# Nanobody edits against a C_GCAxxG_C_C family protein

The target is a bacterial C_GCAxxG_C_C family protein.

Target sequence: MYEDKHKGCARCTVAALQDAIDFIPADEALFRTASCLDGGATPDNSASCGAFTGSGMVIGWLCGTERFGDNSLSHELIHKVHKRFKEEHGSVICKKVRKSADGKCPEVVGMAAKWTAEILLRQFAQYE

Starting nanobody, numbered sequentially like the target: EVQLVESGGGLVQAGGSLRLSCVASGITLSKYLMAWYRQPPGNERDWVATILYSAIRYADSVKGRFTVSRDNAKNTLYLQMNSLEPEDTATYYCWDFHHNIWGQGTLVTVSS

Modelled complex:
Amino acid sequence: MYEDKHKGCARCTVAALQDAIDFIPADEALFRTASCLDGGATPDNSASCGAFTGSGMVIGWLCGTERFGDNSLSHELIHKVHKRFKEEHGSVICKKVRKSADGKCPEVVGMAAKWTAEILLRQFAQYE
Amino acid sequence: EVQLVESGGGLVQAGGSLRLSCVASGITLSKYLMAWYRQPPGNERDWVATILYSAIRYADSVKGRFTVSRDNAKNTLYLQMNSLEPEDTATYYCWDFHHNIWGQGTLVTVSS
């Protein structure tokens, strides 16, 4: 569980991934850019879950290339995260994920960070 | 093809310093997450330090003693190691996260 002072699911997911994998450095700019994605990015929680979008931000930051360069690796990895969300919650939409998790968004964040970390480690042969 | 070649290892007394180099070919290393790992004799590889653009992170065991940097003109990653301890004895590897490529390693031996 990330620190109590952090309320947003996207920001918490970014922070959790930066803490969980030793070779991933912390980056305040990445963390700050996640702020608008918390709470499904809408007042009624009708857009994407921040745990999903936060995972995507970390993947894109690590796996990106040149400006406007190839994004196939980052797409491949976020699609695997999407598959885990669909299997666990049936959706990546904030209000549906929230309902599936009985409102326990910190657990959603924790599991999303775990899934994303596993995907990154398996991709790069660091899984041990 | 992507290749990473480490150099600069050797024998040094405790308290001494070394600078390791990792020369990359086939990539522009400043655009990718690069890391240093080390493998002590008879042990698993341990993460040492990472650099991605201006974001840098060190393992607690080396923080304040080791500095990672790069020279983009030479496409080279560096690890400056100061205040070396016998526990720093290991083969040091550079690693390219995106392509999952390792160098051959360079041996550092710190004698007491």

All structures and binding effects described here are computed rather than measured.

Candidate 1. The binder edits are L33V in CDR1 and L52I in CDR2. The starting design, which is the initial reference, has no reliable pose, so neither leucine has known contacts. Against the reference, the variant loses on predicted affinity. It also lacks a reliable pose, leaving no contacts to explain the loss.

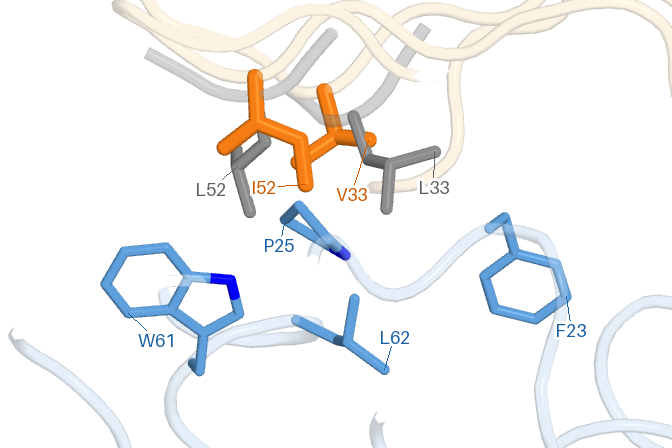
Edits L33V and L52I near target F23, P25, W61 and L62, with old side chains gray, new ones orange and target residues blue. The close-ups each come from a single predicted structure, whose polar contacts are dashed; the description keeps to bonds found in a majority of the models.

Candidate 2. The edits are Y53H in CDR2 and F97L in CDR3, where neither aromatic residue has an established partner. Incorporating both is expected to reduce affinity. The placement remains uncertain, and the effects of the two edits cannot be separated.

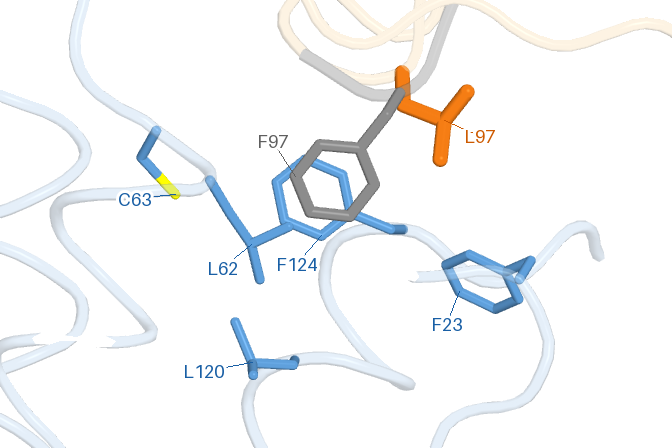
Edit F97L with target F23, L62, C63, L120 and F124.

Candidate 3. L52R replaces a CDR2 leucine, still without defined contacts, with a long, positively charged side chain. The model predicts a much stronger interface with the target. A clear pose emerges, in which R52 hydrogen-bonds to the backbone of target W61, L62 and G64 and packs against W61 and L62. These residues lie where a helix gives way to a loop, so arginine probably reaches exposed carbonyls that a leucine side chain cannot bond with. L52R is carried forward into the new reference.

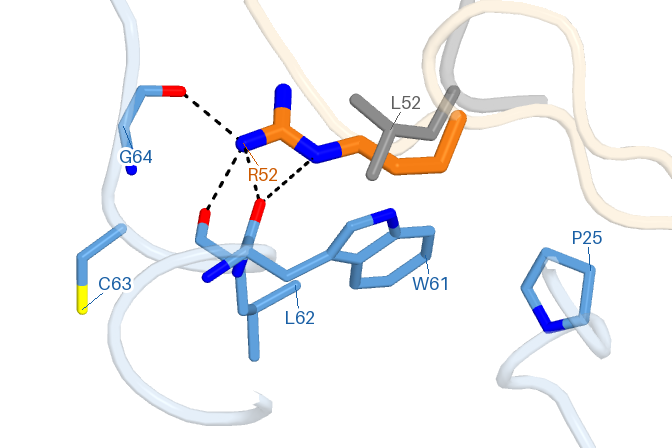
Edit L52R with target P25 and W61 through G64.

Candidate 4. R52L is combined with F97V. Binder R52 bonds to the target's helix end, while F97 rests against target F23, L62, F124 and A125. Once these edits are made, the binder is predicted to grip the target far more loosely than the reference does. No dependable pose remains. Losing arginine is probably sufficient, since the starting design has L52 and no settled pose even with F97 intact.

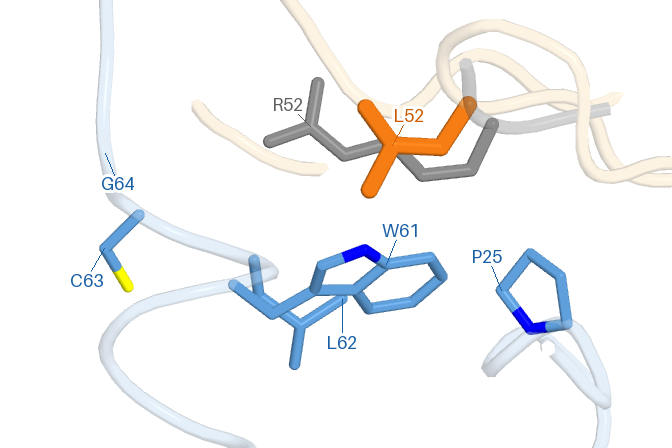
Edit R52L with target P25 and W61 through G64.

Candidate 5. T50Y alters a CDR2 threonine that hydrogen-bonds to the backbone of target F23 and packs against F23 and P25. Against the reference, the variant loses heavily on predicted affinity. The model can no longer place the binder with confidence. Threonine apparently fits closely against this target loop, where tyrosine's ring would take up too much room and move the hydroxyl away from its partner.

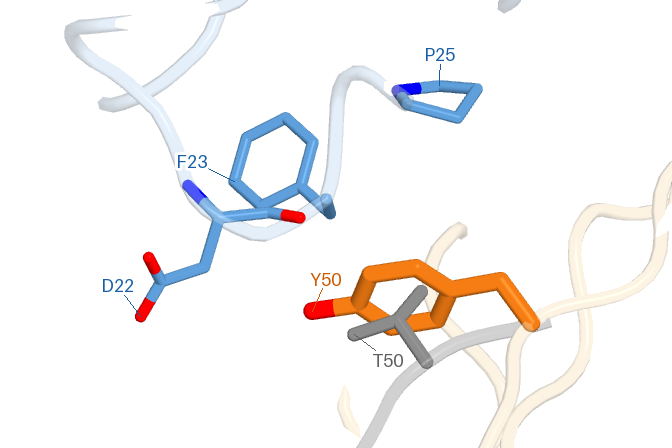
Edit T50Y with target D22, F23 and P25.

Candidate 6. R57L replaces a CDR2 arginine that hydrogen-bonds to the backbone of target Q18, D22 and I24 and lies against D22 and P25. Incorporating it is expected to reduce affinity. The pose shifts, and L57 only packs against target P25 and D27. Binder Y37 gains a hydrogen bond to target D22, but binder K31 loses its salt bridge to target E66. A hydrogen-bond donor at position 57 likely helps hold the binder in register.

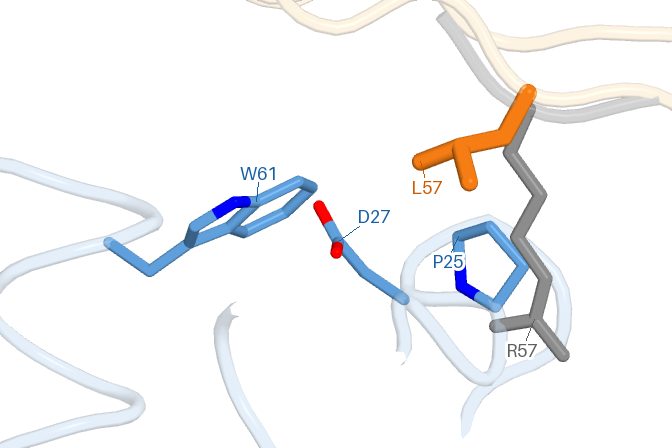
Edit R57L with target P25, D27 and W61, the old binder superimposed on the new pose.

Candidate 7. The edits are Y53G and F97L. Binder Y53 packs against target W61 and bonds to the backbone of W61 and G64, while F97 occupies the hydrophobic patch around target F23, L62 and F124. The model predicts that the pair weakens the interface. G53 makes no lasting contact, and L97 keeps target F23 and F124 but loses L62 and A125. Removing either aromatic ring could account for the decline.

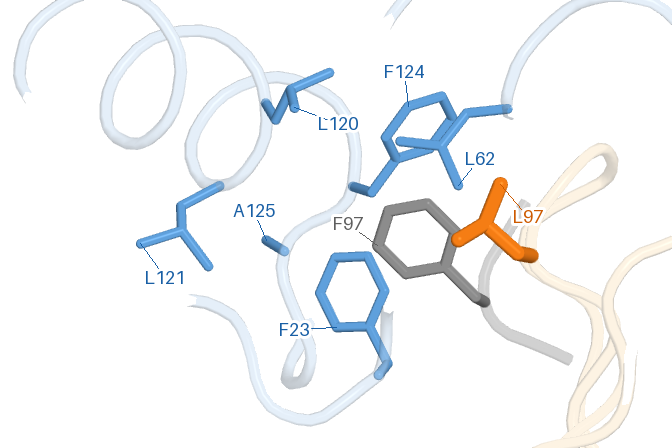
Edit F97L with target F23, L62, L120, L121, F124 and A125.

Candidate 8. T50L is paired with F97L, changing the threonine that bonds to the target F23 backbone and the phenylalanine in the hydrophobic patch. With both made, the binder is predicted to hold the target much more loosely than the reference does. Its position becomes uncertain. Because candidate 7 retains a pose with F97L, suspicion falls on the bulkier, hydroxyl-free L50, although that edit is not tested alone.

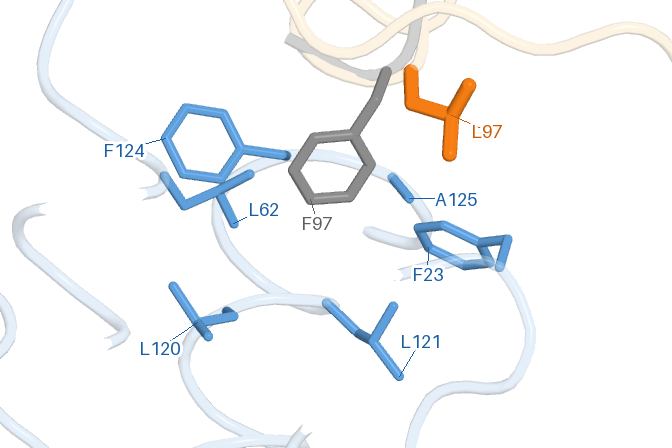
Edit F97L with target F23, L62, L120, L121, F124 and A125, the variant superimposed on the earlier design's pose.

Candidate 9. The edits are R57K and, in CDR3, H98Y. Binder R57 bonds to the target backbone at Q18, D22 and I24, while H98 bonds to the backbone of target L62 and packs against F124. Against the reference, the variant wins on predicted affinity. K57 bonds to the backbone of target I21, D22 and I24, preserving the donor role that leucine cannot fill. Y98 packs against target C63, T65 and L73 and hydrogen-bonds to D70. Elsewhere, binder N100 gains a bond to the target Q123 backbone, while Y53 loses its backbone bonds. The larger ring's reach may explain the gain, but neither edit is isolated. Both enter the reference.

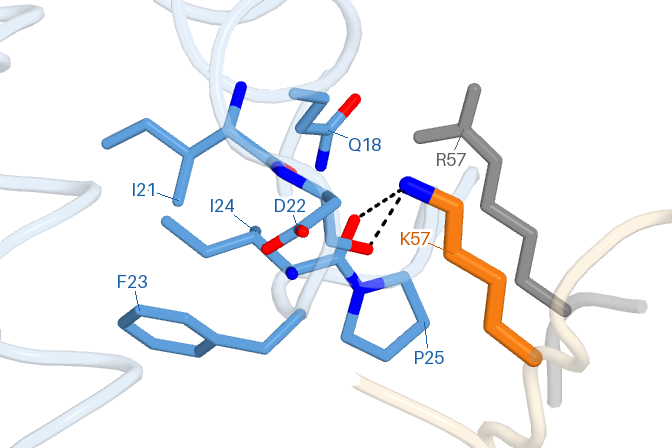
Edit R57K with target Q18 and I21 through P25.

Candidate 10. R52I is combined with A55G in CDR2. Binder R52 bonds to the backbone of target W61, L62 and G64, and A55 nestles against target P25 and W61. Incorporating the pair is expected to reduce affinity sharply. No reliable pose is found. Isoleucine cannot supply arginine's hydrogen bonds, which is the likely cause, though glycine also removes a packing methyl group and may loosen the loop.

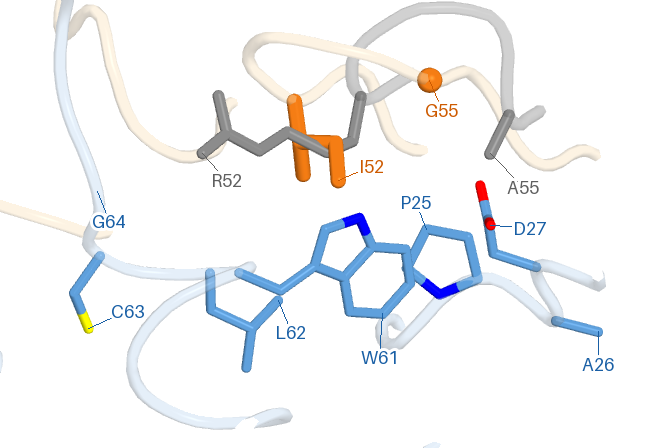
Edits R52I and A55G with target P25 through D27 and W61 through G64.

Candidate 11. I56T changes a CDR2 isoleucine that only grazes target P25. The model predicts that the interface stays about as strong. T56 brushes P25 just as lightly, so polarity probably matters little at this marginal position. The reference keeps I56.

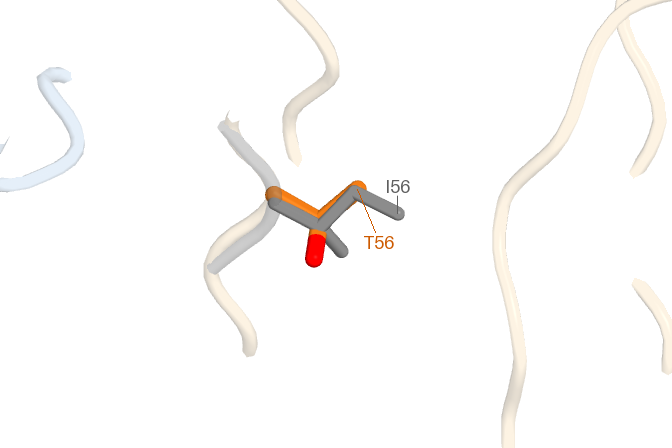
Edit I56T, with no target residue near enough to be drawn.

Candidate 12. The edits are Y32W in CDR1 and R52S. Binder Y32 packs against target T65, near the backbone groups held by R52. Once both are made, the predicted grip is far looser than that of the reference. The binder has no settled placement. Serine can donate a hydrogen bond but is probably too short to stand in for arginine, and any separate effect of W32 is unknown.

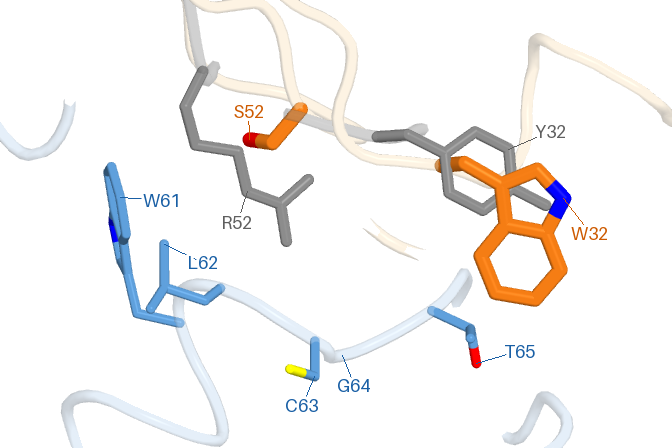
Edits Y32W and R52S with target W61 through T65.

Candidate 13. S54E in CDR2 is paired with Y98W. Binder S54 has no persistent target contact, whereas Y98 packs against target C63, T65 and L73 and bonds to D70. Against the reference, the variant wins on predicted affinity. E54 likewise has no stable partner. W98 keeps the earlier packing, lies against target D70 instead of bonding to it, and hydrogen-bonds to the target C63 backbone. Binder F97 also reaches target L120. The broad indole and its NH donor offer a plausible explanation, although a longer-range charge effect from E54 cannot be excluded. Both edits are carried forward.

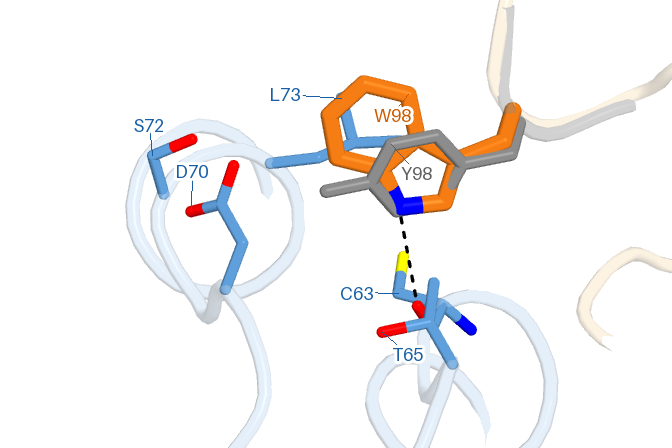
Edit Y98W with target C63, T65, D70, S72 and L73.

Candidate 14. The edits are Y53F and, in CDR3, N100S. Binder Y53 packs against target W61, while N100 bonds to the backbone of target Q123 and A125 and packs against F124. Incorporating them is expected to lower affinity greatly. F53 still meets W61, but S100 makes no sustained contact. Binder W95 also loses target F23 and F124, and F97 loses target L62. The missing asparagine amide may unsettle CDR3, though the lost tyrosine hydroxyl could contribute.

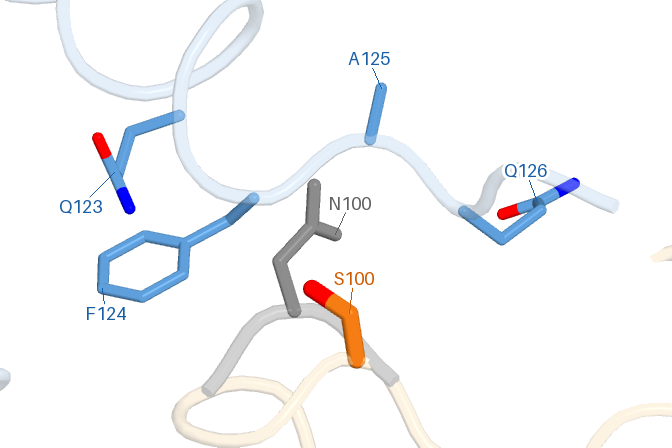
Edit N100S with target Q123 through Q126.

Candidate 15. Y53R replaces the binder ring that rests against target W61. The model predicts a much weaker interface. R53 makes only glancing contact with target W61 and G64, neighboring R52 loses its bond to the target L62 backbone, and F97 loses target L120. A flexible, charged side chain apparently substitutes poorly for the ring and may disturb the adjacent arginine.

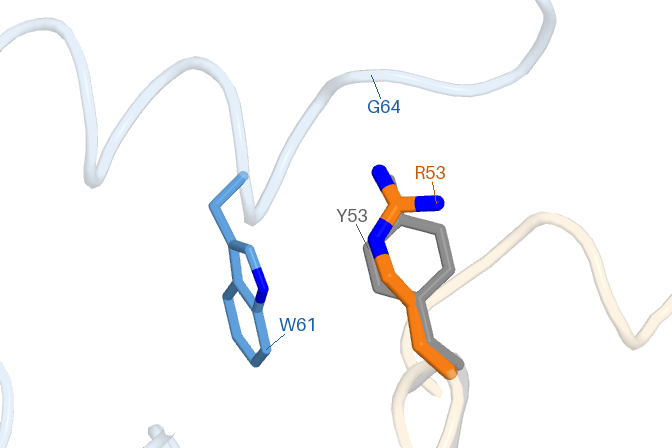
Edit Y53R with target W61 and G64.

Candidate 16. Y32L is combined with F97S. Binder Y32 lies against target T65, and F97 packs among target F23, L62, C63, L120 and F124. With these edits made, the binder is predicted to grip far more loosely than the reference does. The pose is no longer well defined. A small, polar serine likely leaves the hydrophobic patch unfilled, but Y32L may share responsibility.

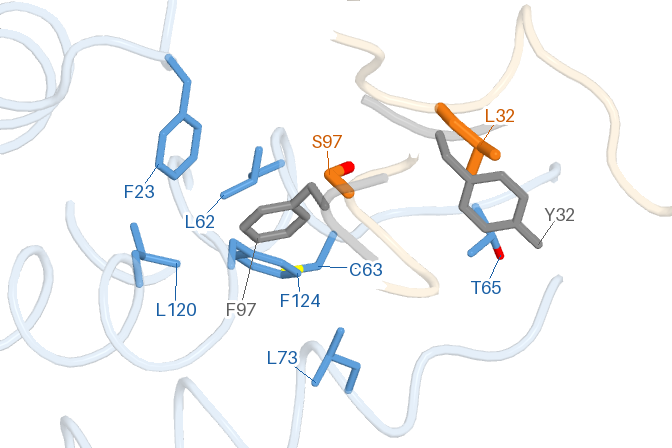
Edits Y32L and F97S with target F23, L62, C63, T65, L73, L120 and F124.

The best design overall is candidate 13, which differs from the start by L52R, S54E, R57K and H98W. It has a confidently modelled interface and far stronger predicted binding than the starting design.

Final sequence: EVQLVESGGGLVQAGGSLRLSCVASGITLSKYLMAWYRQPPGNERDWVATIRYEAIKYADSVKGRFTVSRDNAKNTLYLQMNSLEPEDTATYYCWDFWHNIWGQGTLVTVSS

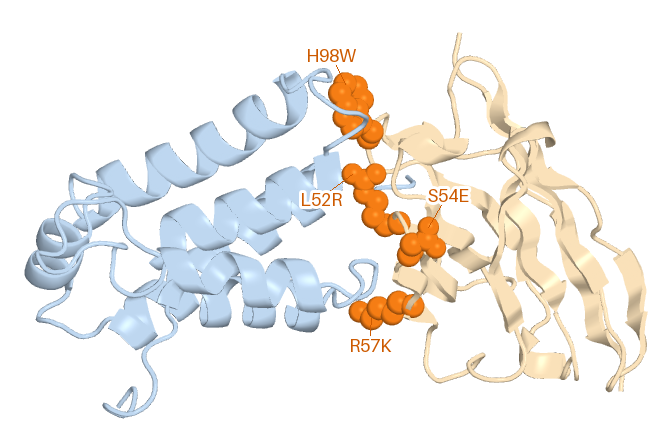
The final complex, with the target pale blue, the binder pale orange and side chains that differ from the start shown as orange spheres.

Against this target, the predictions favor a binder that hydrogen-bonds to exposed backbone and covers the neighboring hydrophobic surface with aromatic rings. The clearest preference is for arginine at binder position 52, reaching the target's helix end at W61, L62 and G64. The target loop from I21 to P25 suits a small hydroxyl-bearing residue at binder position 50 and a long, basic donor at 57. Binder Y53 supplies a ring against target W61.

In CDR3, the favored residues are phenylalanine at 97 for the patch around target F23, L62 and F124, tryptophan at 98 against target C63, T65, D70 and L73, and asparagine at 100 for the target Q123 and A125 backbone. These preferences are less certain because they come from paired edits. Binder K31, salt-bridged to target E66, and W95, packed against target F23, F124 and A125, also contribute contacts but are never varied. Positions 54 and 56 make little contact and appear more permissive.

The predictions argue against short or aliphatic residues at binder position 52, bulky ones at 50, leucine at 57, arginine at 53, and smaller side chains at 97 or 100.